Student: Which surface does this minibinder cover on its target, ribosomal-protein-S18p-alanine acetyltransferase from a hydrothermal vent metagenome?

Target sequence: MSAVLDSNRNGFSPMRMSDIEEIMEIELSLYDYPWTKSIFADCIQVGYSCWAYIQNYQIQAYCVLSAGAGEAHILTLCVHKDFQRQGIGKLLLEHLIDLAKDHRAEVLLLEVRPSNVSAVHLYHNYGFNEVGARKAYYPAKDGREDALIMALDLTFD

Starting binder: QETIDDLIKELEKDGDPDSQYVIDILEEVKKKNLSEKELRRLFVRAPPQYIKYHRKTLEILKNQ

Modelled complex:
Amino acid sequence: MSAVLDSNRNGFSPMRMSDIEEIMEIELSLYDYPWTKSIFADCIQVGYSCWAYIQNYQIQAYCVLSAGAGEAHILTLCVHKDFQRQGIGKLLLEHLIDLAKDHRAEVLLLEVRPSNVSAVHLYHNYGFNEVGARKAYYPAKDGREDALIMALDLTFD
Amino acid sequence: QETIDDLIKELEKDGDPDSQYVIDILEEVKKKNLSEKELRRLFVRAPPQYIKYHRKTLEILKNQ
């Protein structure tokens, strides 16, 4: 660790292009069908809300939100395997909900694998409802898996 | 110099239903001059692998 570092990025920090290498290590460790480096880079370059959660000079989690015209869409929400089950997923989701509200979104949408039981449970606990499916959306070992579409209504106080 | 037609042609090779969603956006871009705000609205639900087409479209429109 260099002593010349002049800022501490602890907590939520906007994702930088220089973060992508570390993010890819996490992505590859967690997913059989990871995003590519270029997908993360495109998100930053287009100007989507891209965030890293950093503690002790380490990216422990990251997320990406797309927002426009009264809608927001969680594109990814990921917690490093060594830091799971410590409430970080909840922190990320709360951050994303706040971001969606800042963009004046009336609805926050996401897709999730039905087989990702822990993520589905998290989203249900925050008031997301199942509103549809995208057939054969995700690659899978024995073909493809449908995406569950979930939505959170943001028009309530 | 990549054009909107070049992007559509690339997407047509894919055969994925989500490719057609993006093709439809690009056809709208050809029909009228969309603002960045309008384009972002159309791309908000685009699957991750198609976000590059949002970026490329912005680049093409900026160069016109």

Tutor: It spans a target helix bearing Asp42, Gln45 and Val46, the adjoining Tyr48, the strands and turn from Ser66 to His73, and a loop around Tyr137. The binder's third helix lies against the strands, and its fourth meets the target helix. All structures and binding outcomes here are computed predictions, with no experimental measurement behind them.

Student: What happens on changing the binder's arginine 40 to glutamine?

Tutor: Predicted affinity holds about level, so the starting design remains the current lead. In the third helix, Arg40 hydrogen-bonds to the backbone of target Val46 and rests against Ala67. Glutamine keeps the Ala67 contact and bonds instead to Ser66 and the Ala67 backbone, apparently an even trade.

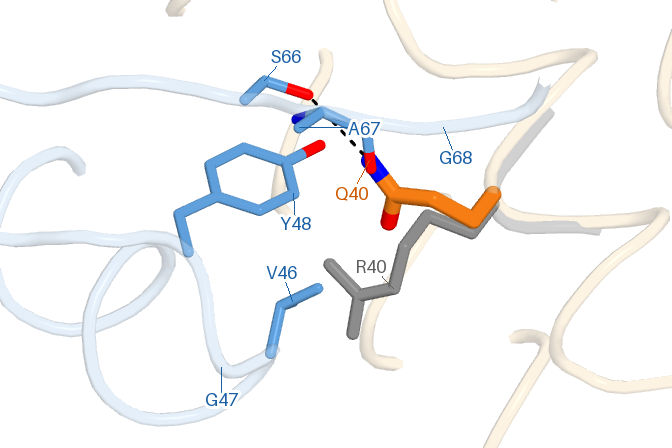
Arginine 40 to glutamine near target Val46, Ser66 and Ala67, with the old side chain gray, the new one orange and target residues blue. Only one of the repeated predictions is pictured each time, with dashes for its possible hydrogen bonds; the discussion ignores those that don't recur across predictions.

Student: And valine 44 to isoleucine, in the same helix?

Tutor: Predicted affinity hardly moves, and valine stays. Val44 sits against target Ser66 and Ala67, with a backbone hydrogen bond to His73. Isoleucine keeps that bond and the Ser66 contact, but leaves Ala67 to touch Glu71, Ala72 and His73. The extra carbon seems to fit without adding much.

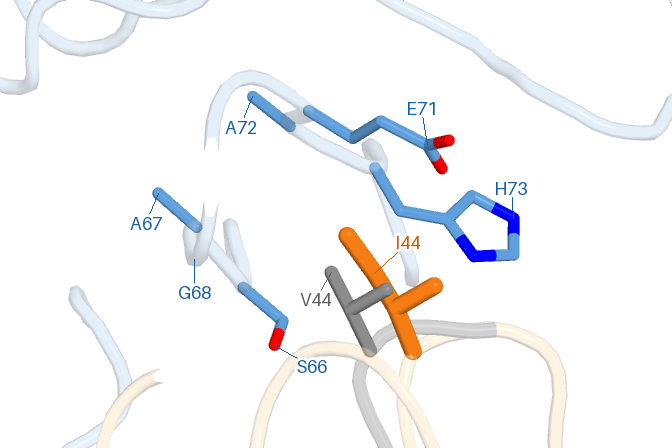
Valine 44 to isoleucine beside target Ser66, Ala67, Glu71 and His73.

Student: What about isoleucine 51 to lysine, in the fourth helix?

Tutor: Predicted affinity falls sharply, and the change is dropped. Ile51 nestles against target Asp42 and Tyr48, whereas the lysine mutant cannot be placed reliably on the target. A long, charged side chain probably suits this partly enclosed spot poorly, even with an aspartate nearby.

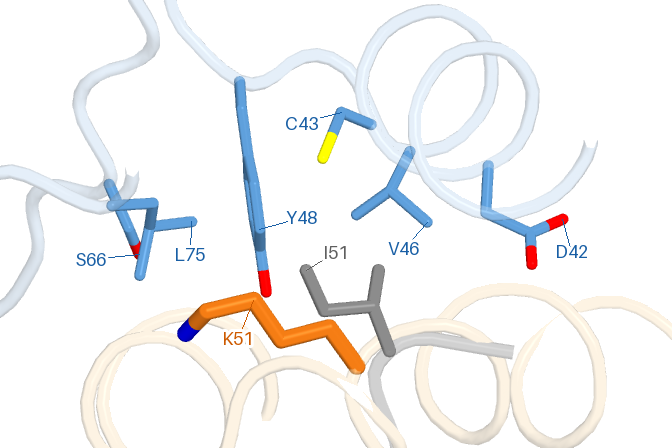
Isoleucine 51 to lysine, overlaid on the earlier design's pose, near target Asp42, Cys43 and Tyr48.

Student: How does aspartate 18 to tyrosine fare?

Tutor: Predicted affinity rises, making this mutant the current lead. Asp18, in the second helix, only grazes target Arg134 and Tyr137. Tyrosine lies against both and hydrogen-bonds to the backbone of Lys135. Its broad ring and terminal hydroxyl likely bridge a gap that the short aspartate leaves open.

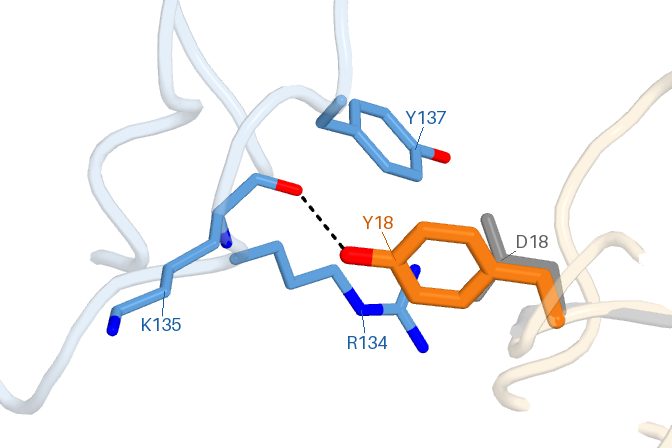
Aspartate 18 to tyrosine beside target Arg134, Lys135 and Tyr137.

Student: With Tyr18 in place, what does arginine 41 to leucine do?

Tutor: It brings a large fall in predicted affinity, so arginine stays. Either residue touches target Ala69 from the third helix, but in the mutant the binder's Val44 loses Ser66 and Ala67. Arginine may help seat this helix, perhaps aided by the negative charge of nearby target Glu71.

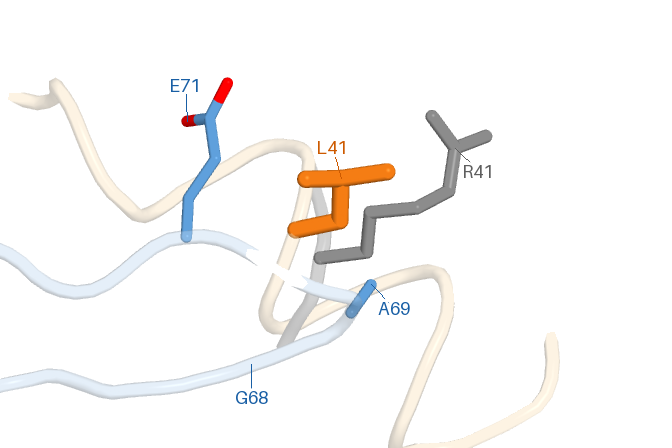
Arginine 41 to leucine near target Gly68, Ala69 and Glu71.

Student: And lysine 52 to aspartate, in the fourth helix?

Tutor: Predicted affinity falls steeply, and the current lead stands. Both residues only skim target Asp42, and the binder's Ile51 even gains a contact with target Ile39, so direct contacts don't explain it. Charge might: attraction to Asp42 becomes repulsion, which can act without close packing.

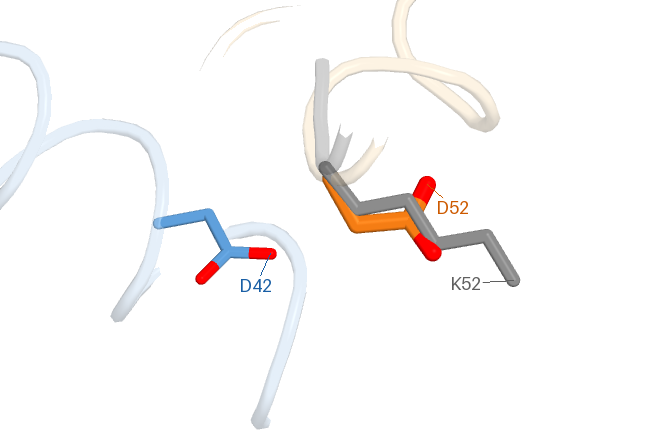
Lysine 52 to aspartate near target Asp42.

Student: What comes of glutamine 49 to arginine?

Tutor: Predicted affinity is about the same, and the change isn't kept. Both residues just brush target Ile39 from the fourth helix. Elsewhere, the binder's Lys37 gains target Gly68 and its Arg41 gains Glu71, while its Tyr18 loses Arg134 and its Val44 loses the backbone bond to His73. These shifts may roughly cancel.

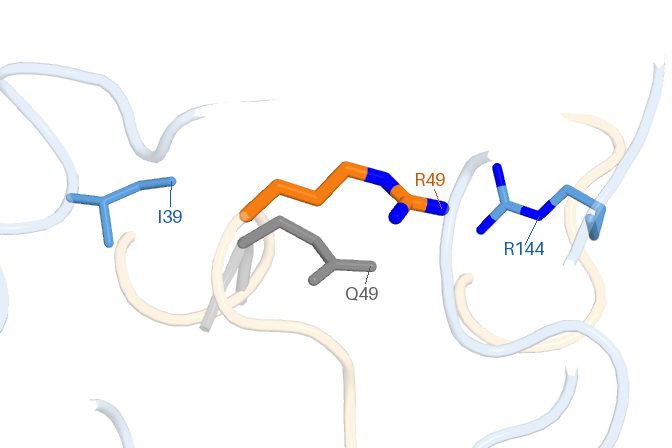
Glutamine 49 to arginine with target Ile39 and Arg144.

Student: How about arginine 55 to lysine?

Tutor: Predicted affinity falls a long way, so Arg55 remains. From the fourth helix, it forms a salt bridge with target Asp42 and lies along Gln45 and Val46. Lysine keeps all that and hydrogen-bonds to Gln45, although the binder's Val44 slips from target Ser66 to Gly68. The contacts hardly account for so large a loss, but arginine's flat, forked tip may fit in a way that lysine's amine cannot.

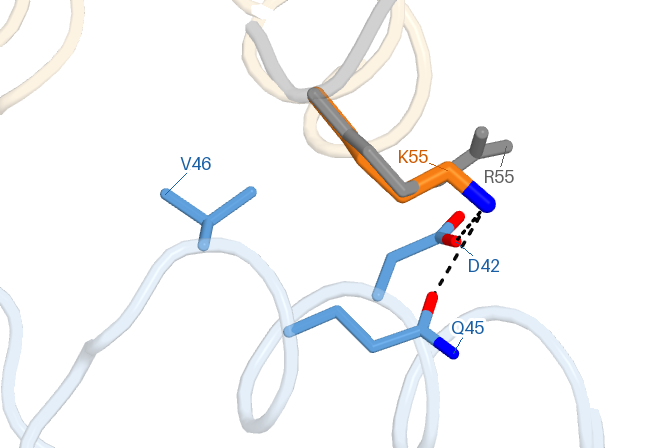
Arginine 55 to lysine beside target Asp42, Gln45 and Val46.

Student: Further along that helix, what about leucine 58 to isoleucine?

Tutor: There is no real change in predicted affinity, and leucine stays. Each makes only glancing contact with target Val46. At this edge of the interface, hydrophobic side chains of equal size appear interchangeable.

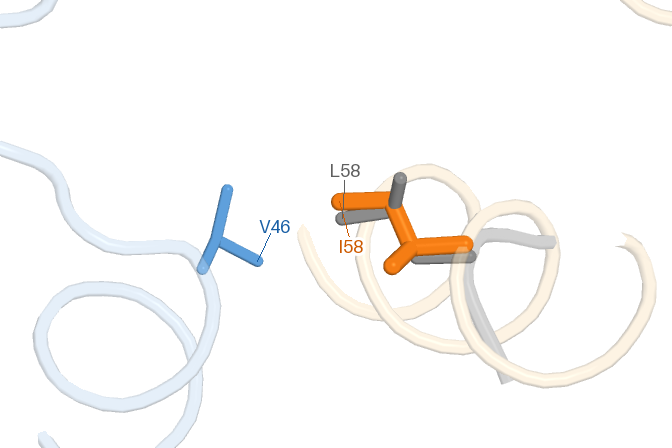
Leucine 58 to isoleucine near target Val46.

Student: And isoleucine 51 to leucine?

Tutor: This mutant is set aside, because predicted affinity falls heavily. Leucine keeps isoleucine's contacts with target Asp42 and Tyr48 and adds Cys43, while the binder's Val44 loses target Ala67. Leucine branches one carbon farther from the backbone, which may put bulk where it disturbs the fit. Being hydrophobic is evidently not enough here.

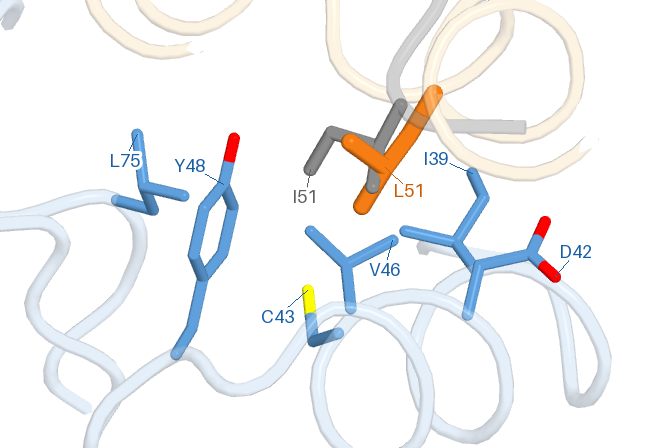
Isoleucine 51 to leucine among target Asp42, Cys43, Tyr48 and Leu75.

Student: What does arginine 55 to phenylalanine give?

Tutor: A steep fall in predicted affinity, leaving the current lead in place. The mutant has no dependable modelled position, so its contacts can't be read. A nonpolar ring cannot replace arginine's salt bridge to target Asp42, which plausibly contributes.

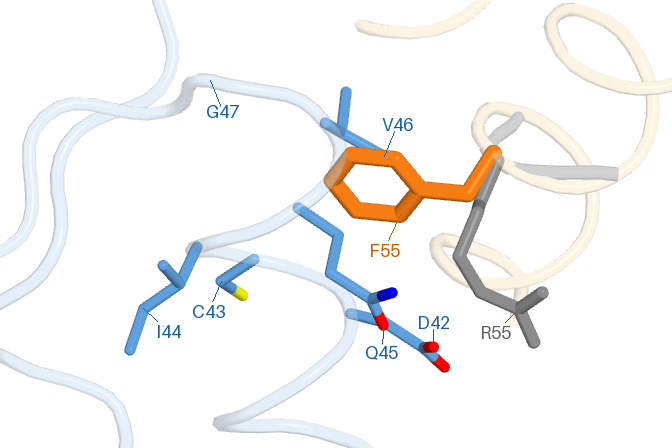
Arginine 55 to phenylalanine, superimposed on the earlier design's pose, near target Asp42, Gln45 and Val46.

Student: And arginine 55 to tyrosine?

Tutor: Predicted affinity falls, though less than with phenylalanine, and the change is discarded. Tyrosine touches target Gln45 but gives up the Asp42 salt bridge and the Val46 contact, and the binder's Val44 again moves from target Ser66 to Gly68. The hydroxyl may make a ring more tolerable on this polar patch.

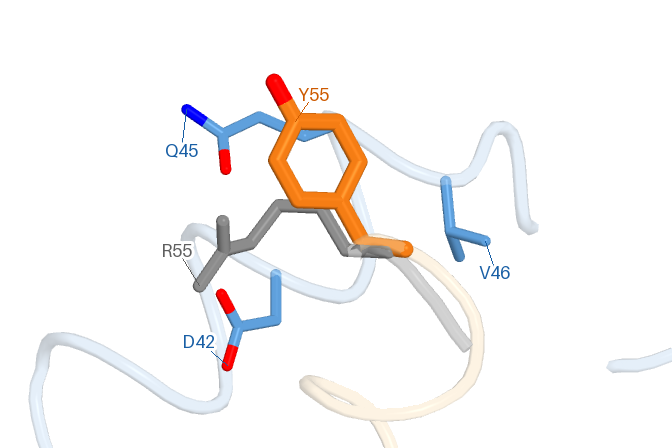
Arginine 55 to tyrosine beside target Asp42, Gln45 and Val46.

Student: Where does isoleucine 51 to histidine lead?

Tutor: To a large fall in predicted affinity, so it isn't adopted. Histidine hydrogen-bonds to target Tyr48 and reaches Leu75, but leaves Asp42, and the binder shifts. Its Asp16 gains a salt bridge to target Arg144, while its Tyr18 loses Arg134 and its Val44 loses Ser66 and Ala67. The polar ring seems to fit only by displacing the binder.

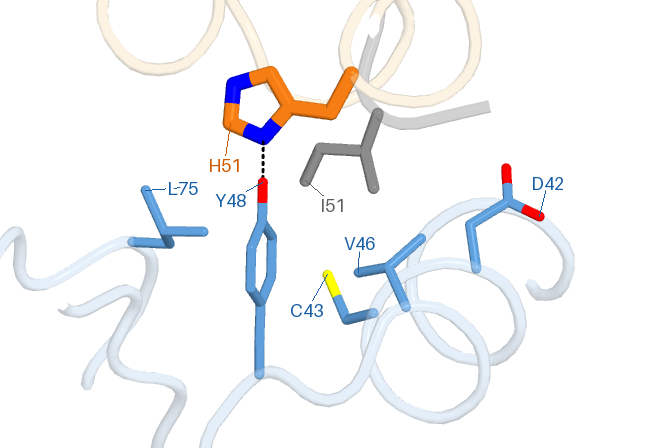
Isoleucine 51 to histidine among target Asp42, Tyr48 and Leu75.

Student: What about leucine 58 to alanine?

Tutor: Predicted affinity falls, and leucine is retained. Its light touch on target Val46 disappears, as alanine makes no lasting contact with the target. Since isoleucine is tolerated, some hydrophobic bulk probably helps here, either covering Val46 or supporting the binder's own fold.

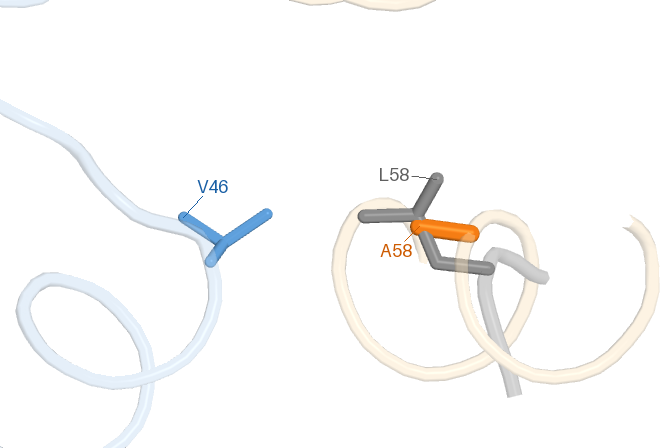
Leucine 58 to alanine near target Val46.

Student: And arginine 55 to methionine?

Tutor: Here predicted affinity falls sharply, so arginine stays. Methionine reaches target Gln45 but loses Asp42 and Val46, and the binder's Val44 trades target Ser66 for Gly68. Taken with lysine, this suggests that neither a long flexible chain nor a positive charge can stand in for arginine's whole shape and chemistry.

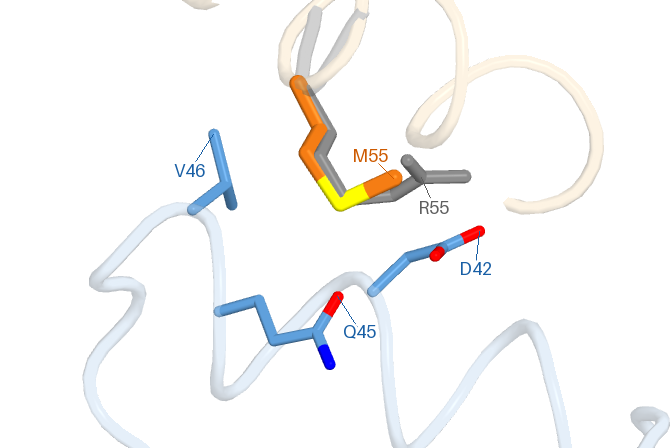
Arginine 55 to methionine beside target Asp42, Gln45 and Val46.

Student: How does lysine 52 to arginine compare?

Tutor: Predicted affinity is essentially unchanged, and the current lead keeps lysine. Arginine likewise makes only faint contact with target Asp42. Both positive residues serve where aspartate does not, supporting the idea that charge matters more than exact shape here.

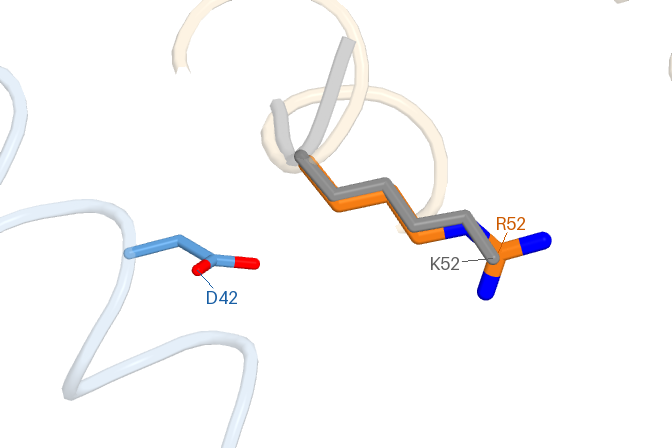
Lysine 52 to arginine near target Asp42.

Student: What happens with isoleucine 51 to valine?

Tutor: Predicted affinity rises, and this mutant, which also carries Tyr18, becomes the current lead. Valine keeps the contacts with target Asp42 and Tyr48 and adds Cys43. Leucine touches those same residues, so the added contact alone is no explanation. More likely, valine's isoleucine-like branching, with one carbon fewer, lets the helix settle into a tight space.

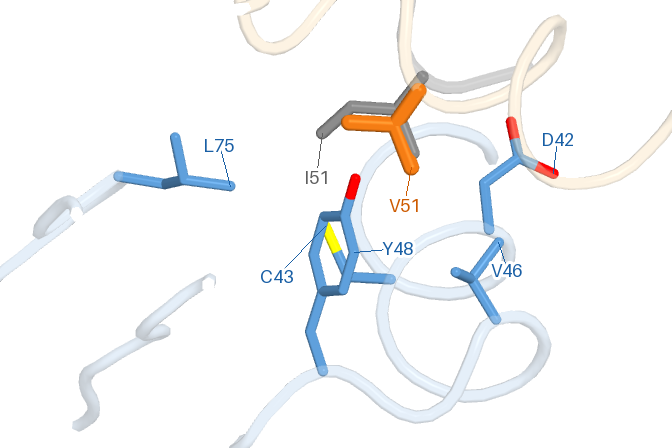
Isoleucine 51 to valine among target Asp42, Cys43, Val46 and Tyr48.

Student: On that background, what about phenylalanine 43 to threonine, in the third helix?

Tutor: Predicted affinity falls, so phenylalanine stays. Phe43 scarcely meets target Tyr48, whereas threonine hydrogen-bonds to it, touches Ser66, His73 and Leu75, and makes a backbone bond to His73. However, the binder's Tyr18 loses target Arg134, its Arg40 loses the Val46 bond, and its Arg41 loses Ala69. Binder Arg45 also comes close to the like-charged target Arg134. Those costs seem to outweigh the local gains.

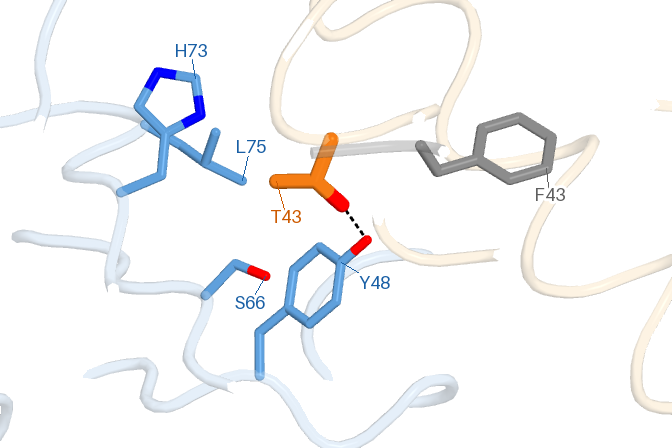
Phenylalanine 43 to threonine, with the old binder laid onto the new pose, near target Tyr48, Ser66, His73 and Leu75.

Student: And arginine 40 to glutamine, now alongside Tyr18 and Val51?

Tutor: Again predicted affinity stays about level, and the change is not carried forward. Glutamine still touches target Ala67 and swaps the Val46 backbone bond for bonds to Ser66 and the Ala67 backbone. Either polar side chain seems to find suitable partners.

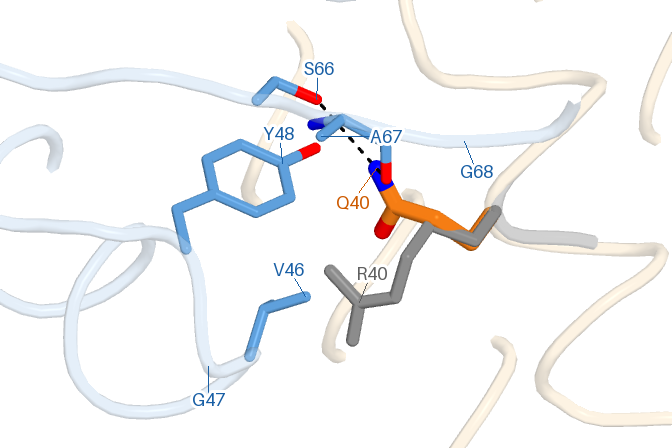
Arginine 40 to glutamine near target Val46, Ser66, Ala67 and Gly68.

Student: Which design comes out best overall?

Tutor: The one combining aspartate 18 to tyrosine with isoleucine 51 to valine. Its predicted affinity is higher than the starting design's, and its interface is modelled with confidence.

Final binder: QETIDDLIKELEKDGDPYSQYVIDILEEVKKKNLSEKELRRLFVRAPPQYVKYHRKTLEILKNQ

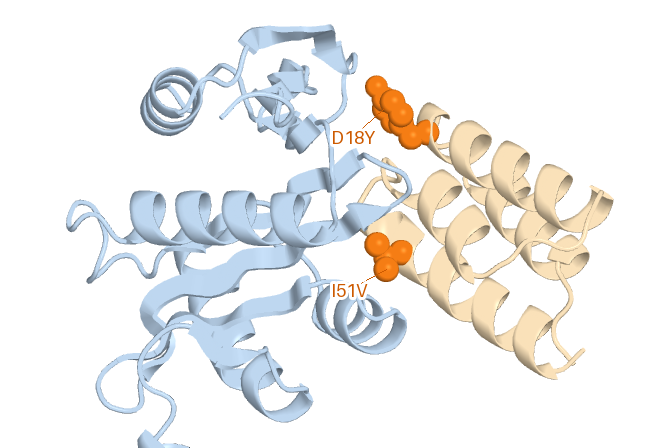
The final complex, with the target pale blue, the binder pale orange and the changed side chains, Tyr18 and Val51, as orange spheres.

Student: So what does this target want from a binder?

Tutor: The predictions favor a small residue branched near the backbone at binder position 51, best valine, against target Asp42, Cys43 and Tyr48. They favor arginine at 55 to pair with Asp42, a positive charge at 52, hydrophobic bulk at 58, and tyrosine at 18 against the target's Arg134 to Tyr137 stretch.

Along the strands, they favor keeping binder Arg41 and Phe43, with valine or isoleucine at 44 and arginine or glutamine at 40. Binder Arg45 pairs with target Glu71, Pro47 meets Tyr137, Pro48 meets Trp35 and His54 bonds to Tyr48, though no mutant tests these positions.

They argue against leucine, lysine or histidine at 51, a negative charge at 52, and replacing Arg55, even with lysine. They also warn against gaining contacts at one residue while unseating the rest of the interface.